# Shaping a minibinder for a hydrogenase maturation protease

A loop phenylalanine, with a leucine and a histidine beside it, is the most distinctive residue of this site on the hydrogenase maturation protease from a Rhodospirillaceae bacterium. Nearby helices contribute leucines, alanines, a methionine and glutamates. The binder is a 70-residue miniprotein. All structures and binding effects described here are computed predictions, not measurements.

Target sequence: MTVLFLGVGNLQRADDGAGPALAERLAADQSFAKKGIEVQPHSGEGASLMPLWEGADRVVIVDAMKSGKPLGTICRFDAINDTLKPDVFRYSSHLFGLAEATELSRALGTLPKAMIIYGIEGEEFTFGAAMSAQVEAALAEVETAVRKEFADL

Starting binder: RRRFRDFNFNSDDFSEEDQELIEDFLEDLFDYYGSPDHRGISVRDFIVEFARRNGVDVDEFKELIKRRLR

Predicted complex (target, then binder):
């Protein structure tokens, strides 16, 4: 059984640091290691994401989104049952990102057995800026939800 | 040019031809998804069209992509 948590983003870009910040918190929690949950931050580059989740039984991902919703809005996506739209998890034009990697994995038949993605709406993405208070508050709520995703282990 | 089925696929070795094909595919896919208005074609259909344009069997091409990304 392979169970994985990925915190996607960039710690140095304010609200885009939400995923990696949560990954650091969960990696420090010995209960995750005792349950056999692999925890790691990830840049969100899609070609390197796909081999991480191929063959996994359960994957939970946290990533910032920029979709026009209010700052700090939390969305839960069931990637197995829903098609991800590219405009929710946008990256620079030089990156094949999370949404694209998910849909390529679907087309190739390499998605994990279960994949849940939590998106946190961000607004501040400037290099070196602090994470917004709304995203920090949302991240605490997402942490609780992520722990529930793994509660049956 | 040569088909993937003429090669032994028991390893992670890739010919220059296979590497170029995969890189071209990924570049085209990135360009497609980077477009402001790219909502017409699924990734599945994109793979089929790419394989057809390059004269490669779709199933063999899917397998090649999977091996490259492992």
């Amino acid at each position: 059984m392979t169970v994985l948590f990925l915190g996607v983003g960039n710690l140095q870009r304010a609200d885009d640091g939400a995923g990696p910040a949560l990954a650091e918190r969960l990696a420090a929690d010995q209960s995750f290691a005792k349950k056999g949950i692999e925890v790691q931050p990830h840049s969100g580059e899609g070609a390197s994401l796909m081999p991480l989740w191929e063959g996994a039984d359960r994957v939970v991902i946290v990533d910032a989104m920029k979709s026009g919703k209010p700052l700090g809005t939390i969305c839960r996506f069931d990637a197995i049952n829903d098609t991800l739209k590219p405009d929710v998890f946008r990256y620079s034009s030089h990156l094949f990102g999370l949404a694209e990697a998910t849909e390529l994995s679907r087309a190739l038949g390499t998605l994990p057995k279960a994949m849940i993605i939590y998106g946190i709406e961000g607004e501040e993405f400037t290099f070196g800026a602090a994470m917004s208070a709304q995203v920090e508050a949302a991240l605490a709520e997402v942490e609780t939800a992520v722990r529930k995703e793994f509660a049956d282990l | 040019r040569r088909r993937f089925r003429d090669f032994n696929f028991n390893s992670d070795d890739f010919s220059e031809e296979d590497q170029e094909l995969i890189e071209d595919f990924l570049e085209d896919l990135f360009d497609y998804y980077g477009s402001p208005d790219h909502r017409g074609i699924s990734v599945r259909d994109f793979i089929v069209e790419f394989a057809r344009r390059n004269g490669v069997d779709v199933d063999e091409f899917k397998e090649l992509i999977k091996r490259r990304l492992r």

At the start, the binder's first helix lies against target F96, E100 and L104, and its second meets E103, L104 and A107. Its third reaches A47, M50, L108 and T110. Each candidate is made from, and compared with, the best design so far, called the template. Edits always refer to binder residues.

## Candidate 1: L29Y

L29, in the first helix, touches target F96 and L104. With tyrosine here, predicted affinity increases, and the candidate becomes the template. Y29 rests against target E100 and L104 and hydrogen-bonds to their backbone. Tyrosine probably suits the spot because it combines a broad ring with a polar tip.

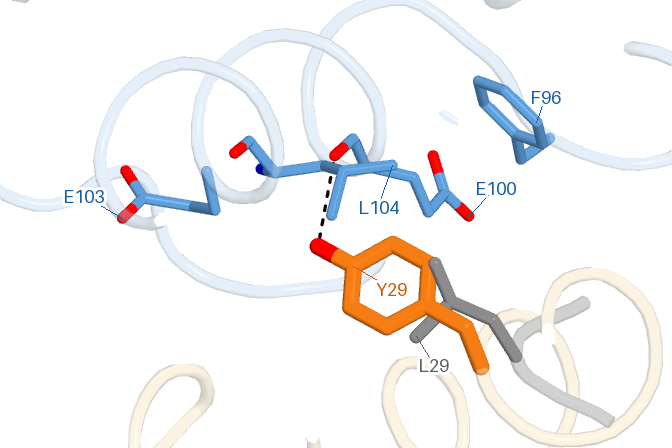
L29Y near target F96, E100, E103 and L104, with the old side chain gray, the new one orange and target residues blue. In every panel, a dashed line is a polar contact in that particular model; the text goes by what most predictions agree on, which may be fewer bonds.

## Candidate 2: K66R

K66, in the third helix, lies against target L108 and T110. Predicted affinity is essentially unchanged, so the template stays. Arginine keeps those neighbors and hydrogen-bonds to the L108 backbone, apparently to little benefit.

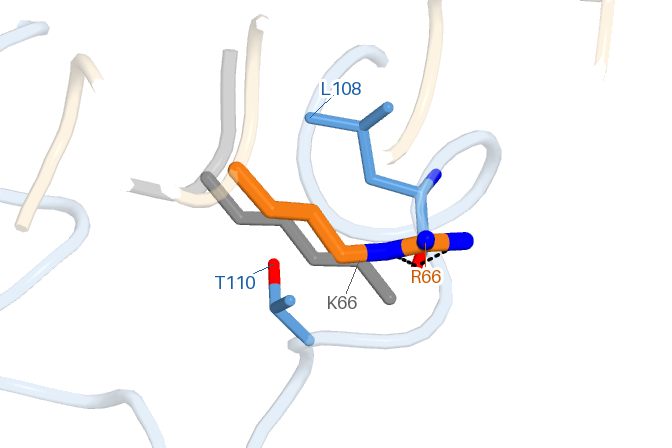
K66R beside target L108 and T110.

## Candidate 3: F30L+G34R

Both positions are in the first helix, where F30 touches target L95 and F96 and G34 has no lasting target contact. The predicted effect is strongly positive, and both edits are carried forward.

L30 keeps the phenylalanine's partners and adds target E100. R34 forms a salt bridge with E100 and a hydrogen bond to the L95 backbone. A long, positive side chain plausibly complements this acidic spot, but neither edit is tested alone, so the credit is shared.

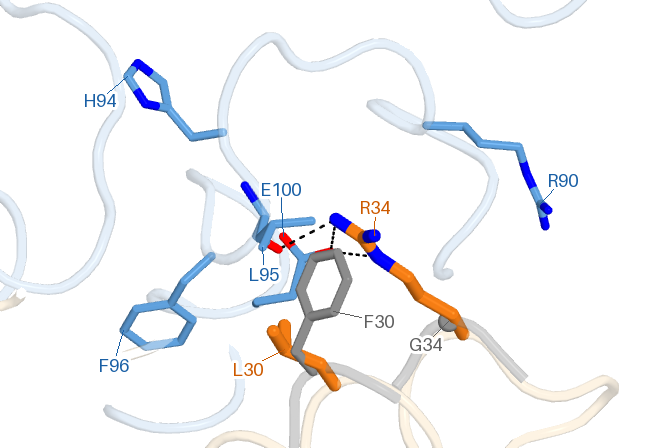
F30L+G34R with target R90, H94, L95, F96 and E100.

## Candidate 4: F25Y

F25, in the first helix, rests on target L104. Predicted affinity is much lower with tyrosine, and the edit is dropped. The ring still meets L104, so the contacts do not explain the loss. The hydroxyl may sit in a nonpolar space without a partner.

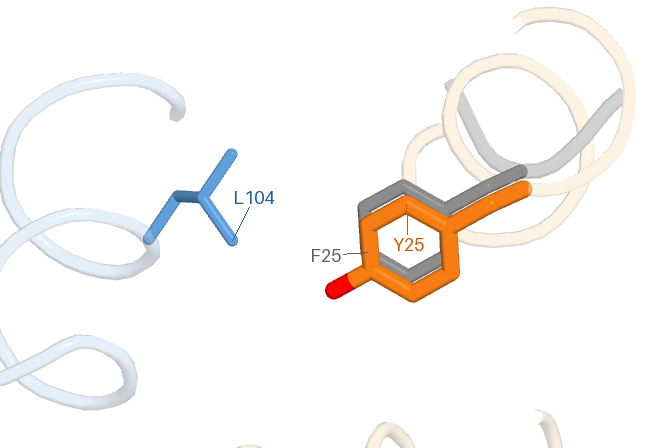
F25Y next to target L104.

## Candidate 5: K62Y

K62, in the third helix, contacts target L108. The edit is predicted to be very damaging, and lysine stays. Tyrosine touches the same leucine and gains no new partner. Possibly a rigid ring fits less well than a flexible, charged chain.

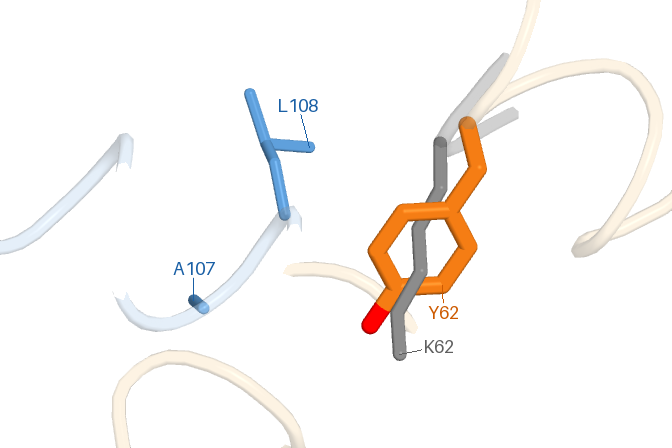
K62Y near target A107 and L108.

## Candidate 6: I47W

Binder I47, in the second helix, only grazes target L104, A107 and L108. Predicted affinity decreases sharply, leaving the template as it is. Tryptophan makes firmer contact with A107 and L108, and binder F7 gains target F96, but binder Y29 no longer rests against E100. The bulky ring may disturb the fit of the neighboring helix.

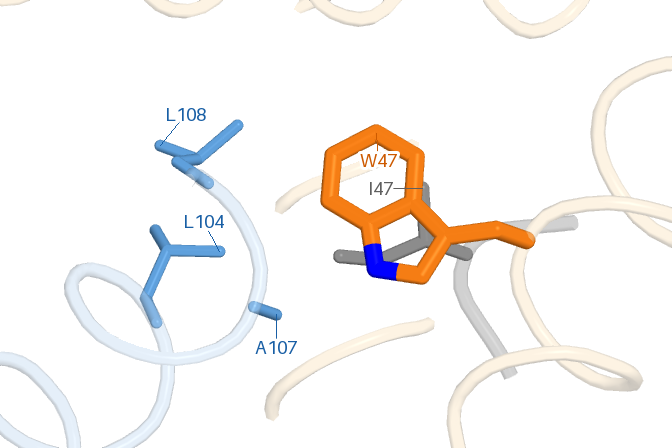
I47W with target L104, A107 and L108.

## Candidate 7: Y29V

In the template, Y29 touches target F96, E100 and L104 and hydrogen-bonds to the backbone of the latter two. The predicted effect is strongly negative, so tyrosine is retained.

V29 has no stable target contact, and binder F4 loses F96. The second helix gains contacts with target L104 and A107, which evidently do not compensate. Valine is probably too short to fill the space.

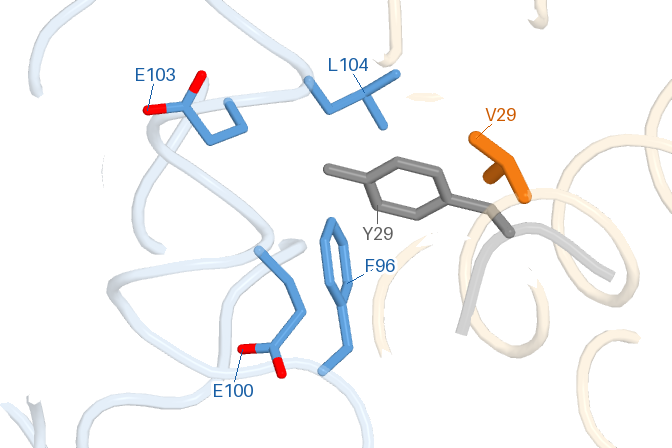
Y29V among target F96, E100, E103 and L104.

## Candidate 8: Y33F

Y33, in the first helix, lies against target P86, A99, E100 and E103 and hydrogen-bonds to the L84 backbone. Removing its hydroxyl is predicted to be advantageous, and the edit joins the template.

F33 keeps the ring contacts without the hydrogen bond, while binder F7 picks up target F96. That bond may not have repaid the cost of taking the hydroxyl out of water.

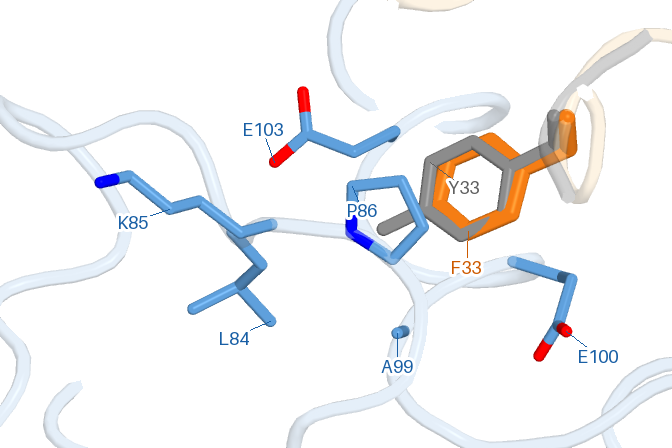
Y33F with target L84, P86, A99, E100 and E103.

## Candidate 9: Y29F+K66A

Y29 has its contacts with target F96, E100 and L104, backbone hydrogen bonds included. K66 touches L108 and T110 and, in this template, hydrogen-bonds to the L108 backbone. Predicted affinity is far lower, and neither edit is kept.

F29 retains only L104, A66 hardly reaches its neighbors, and the hydrogen bonds at both positions vanish. The loss fits a role for the Y29 hydroxyl, but the shortened residue 66 may also contribute.

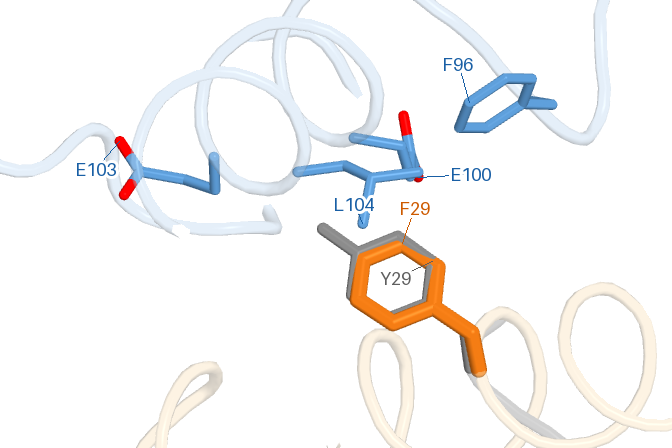
The Y29F edit with target F96, E100, E103 and L104.

## Candidate 10: F7Y+L69E

F7, in a binder loop, touches target A47 and F96, and L69, in the third helix, touches M50. Predicted affinity decreases, so the template stands. Y7 adds target E45 to its contacts, and E69 remains against M50. A carboxylate beside a nonpolar methionine is a plausible liability, though the two edits cannot be separated.

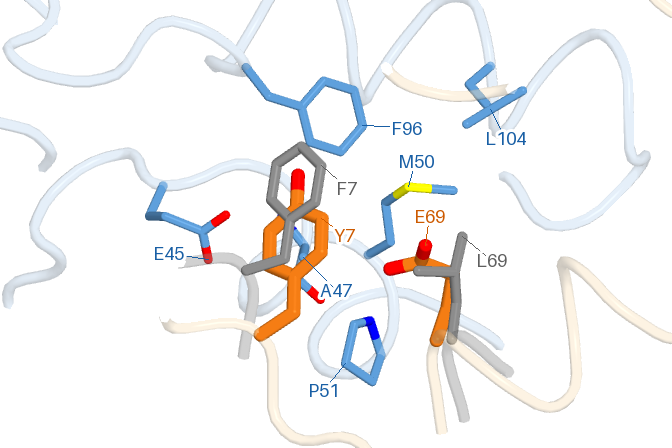
F7Y+L69E near target E45, A47, M50 and F96.

## Candidate 11: H38W+K66T

H38, in a binder loop, rests on target P86, while K66 meets L108 and T110. The pair is predicted to be damaging and is set aside.

W38 still touches only P86. T66 loses the backbone hydrogen bond and just brushes target E54, L108 and T110, while binder L69 gains A47. Threonine's short reach may matter, but so may tryptophan's bulk.

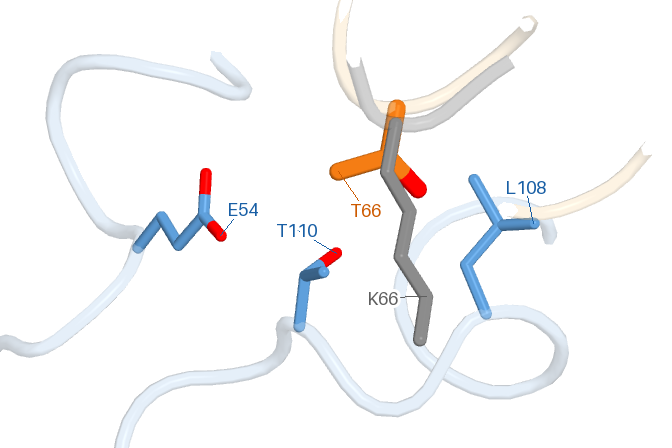
The K66T edit beside target E54, L108 and T110.

## Candidate 12: I65V

I65, in the third helix, contacts target L108. Valine is predicted to be tolerated, without a gain that would change the template. Its contact with L108 is faint, and binder L69 picks up target A47. The lost carbon seems to matter little.

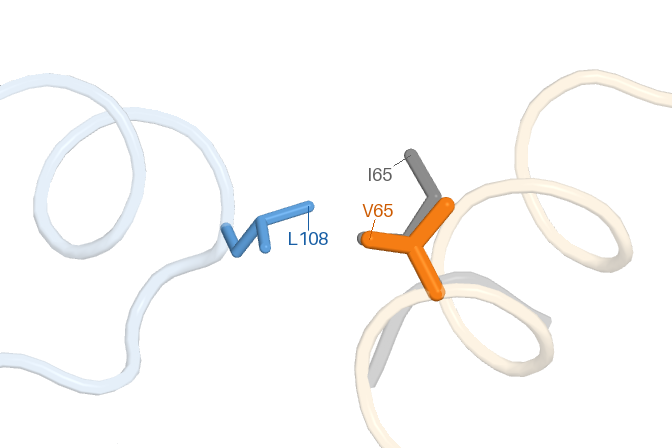
I65V next to target L108.

## Candidate 13: S42T+L69F

S42, in a binder loop, has no persistent target contact, and L69 touches target M50. Predicted affinity is higher, and both edits enter the template.

F69 spans target A47, M50, F96 and L104, while binder F7 loses its contact with F96. T42 stays off the target. The larger ring probably fills this nonpolar patch better, although an indirect effect of threonine cannot be excluded.

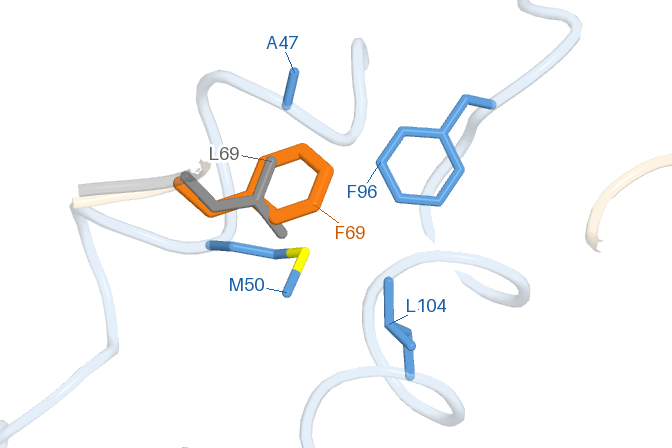
The L69F edit among target A47, M50, F96 and L104.

## Candidate 14: R1P

R1, at the binder's amino terminus, makes no regular contact with the target. The predicted effect is neutral, and the template is unchanged. Proline also stays clear of the interface, which likely explains the indifference.

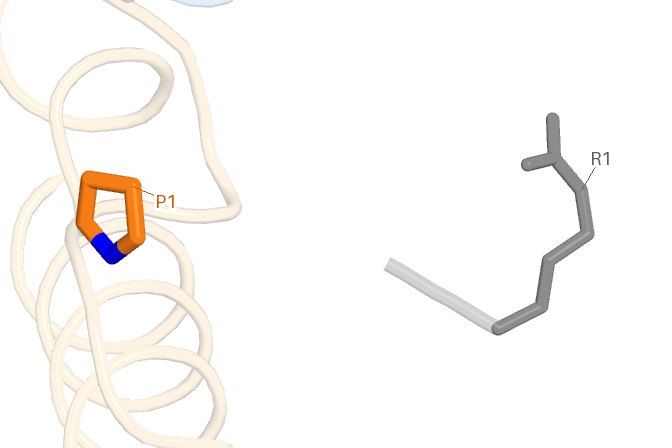
R1P, with the old binder laid onto the new pose and no target residue close enough to draw.

## Candidate 15: K66I

K66 lies against target L108 and T110 and hydrogen-bonds to the L108 backbone. Predicted affinity holds about level, so lysine stays. Isoleucine keeps both neighbors without the hydrogen bond, suggesting that neither this bond nor a positive charge is essential here.

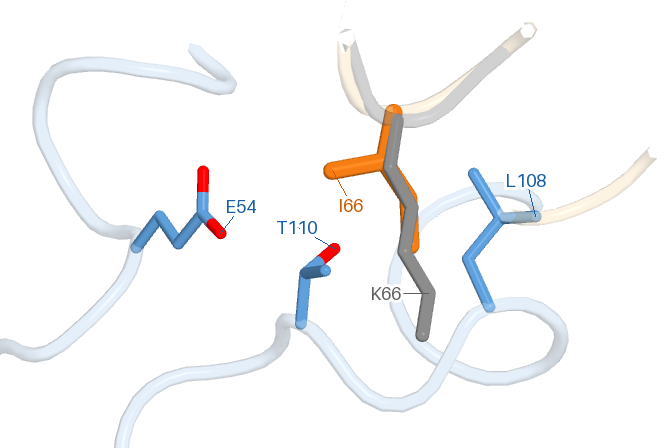
K66I with target E54, L108 and T110.

## Candidate 16: I47L+F69L

Binder I47 skims target L104, A107 and L108, while F69 covers A47, M50, F96 and L104. The predicted effect is negative, and both edits are discarded.

L47 touches the target as lightly as isoleucine does, and L69 keeps A47 and M50 but loses F96 and L104. This supports the case for a ring at 69, though the edit at 47 prevents a clean test.

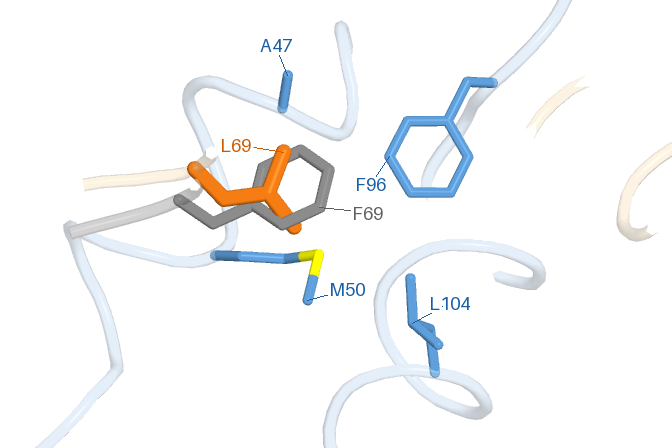
The F69L edit near target A47, M50, F96 and L104.

## Candidate 17: K66R

This edit returns on the current template, where K66 touches target L108 and T110 and bonds to the L108 backbone. Predicted affinity again shows no clear change, and the template stays. Arginine reproduces lysine's contacts, so the two appear interchangeable.

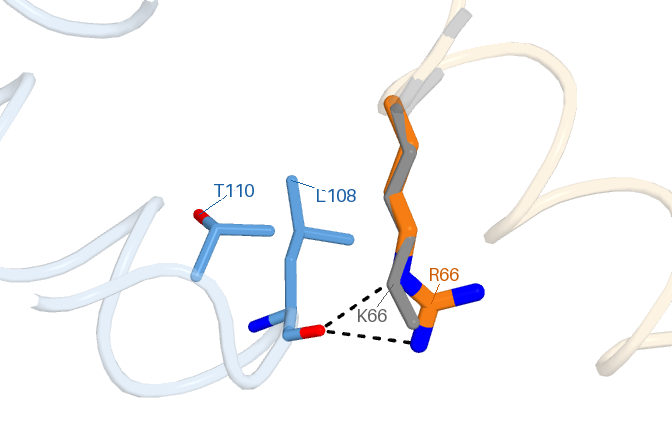
K66R alongside target L108 and T110.

## Candidate 18: I65V

I65 still rests on target L108, now with F69 a helical turn away. The edit is again predicted to be tolerated, and isoleucine remains. Valine keeps the L108 contact, while binder V43 loses target E103. Either branched side chain seems adequate.

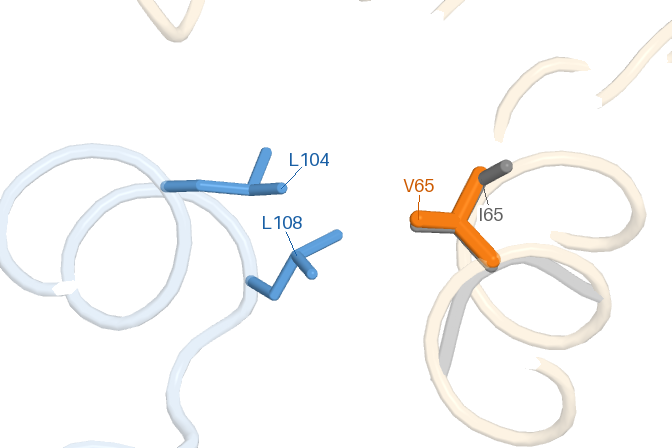
I65V near target L104 and L108.

## The resulting design

The best design overall is candidate 13, which carries L29Y+F30L+Y33F+G34R+S42T+L69F. Its predicted affinity is much higher than that of the starting binder, and its interface is modelled with confidence.

Final binder: RRRFRDFNFNSDDFSEEDQELIEDFLEDYLDYFRSPDHRGITVRDFIVEFARRNGVDVDEFKELIKRRFR

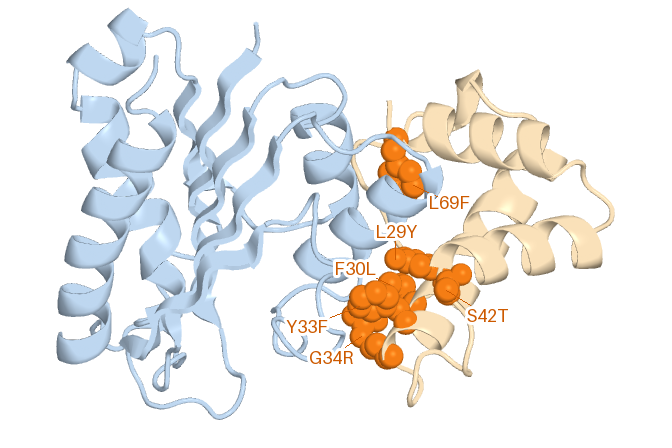
The whole final complex, with the target pale blue, the binder pale orange and side chains that differ from the start as orange spheres.

## What this target wants from a binder

The predictions favor nonpolar side chains around target F96 and L104, with a few well-placed polar groups. In the binder's first helix, that means phenylalanine at 25 against L104, tyrosine at 29 to reach the E100 and L104 backbone, and phenylalanine at 33 over A99, E100 and E103. Leucine at 30 and arginine at 34 are favored as a pair, covering L95 and F96 and offering E100 a salt bridge.

In the third helix, the predictions favor phenylalanine at 69, across target A47, M50, F96 and L104, though it is introduced only together with T42. Near target L108, binder position 65 accepts isoleucine or valine, and 66 accepts lysine, arginine or isoleucine.

The predictions argue against tyrosine at binder positions 25 and 62, tryptophan at 47 and valine at 29. On weaker evidence from paired edits, they also disfavor phenylalanine at 29, glutamate at 69, and alanine or threonine at 66.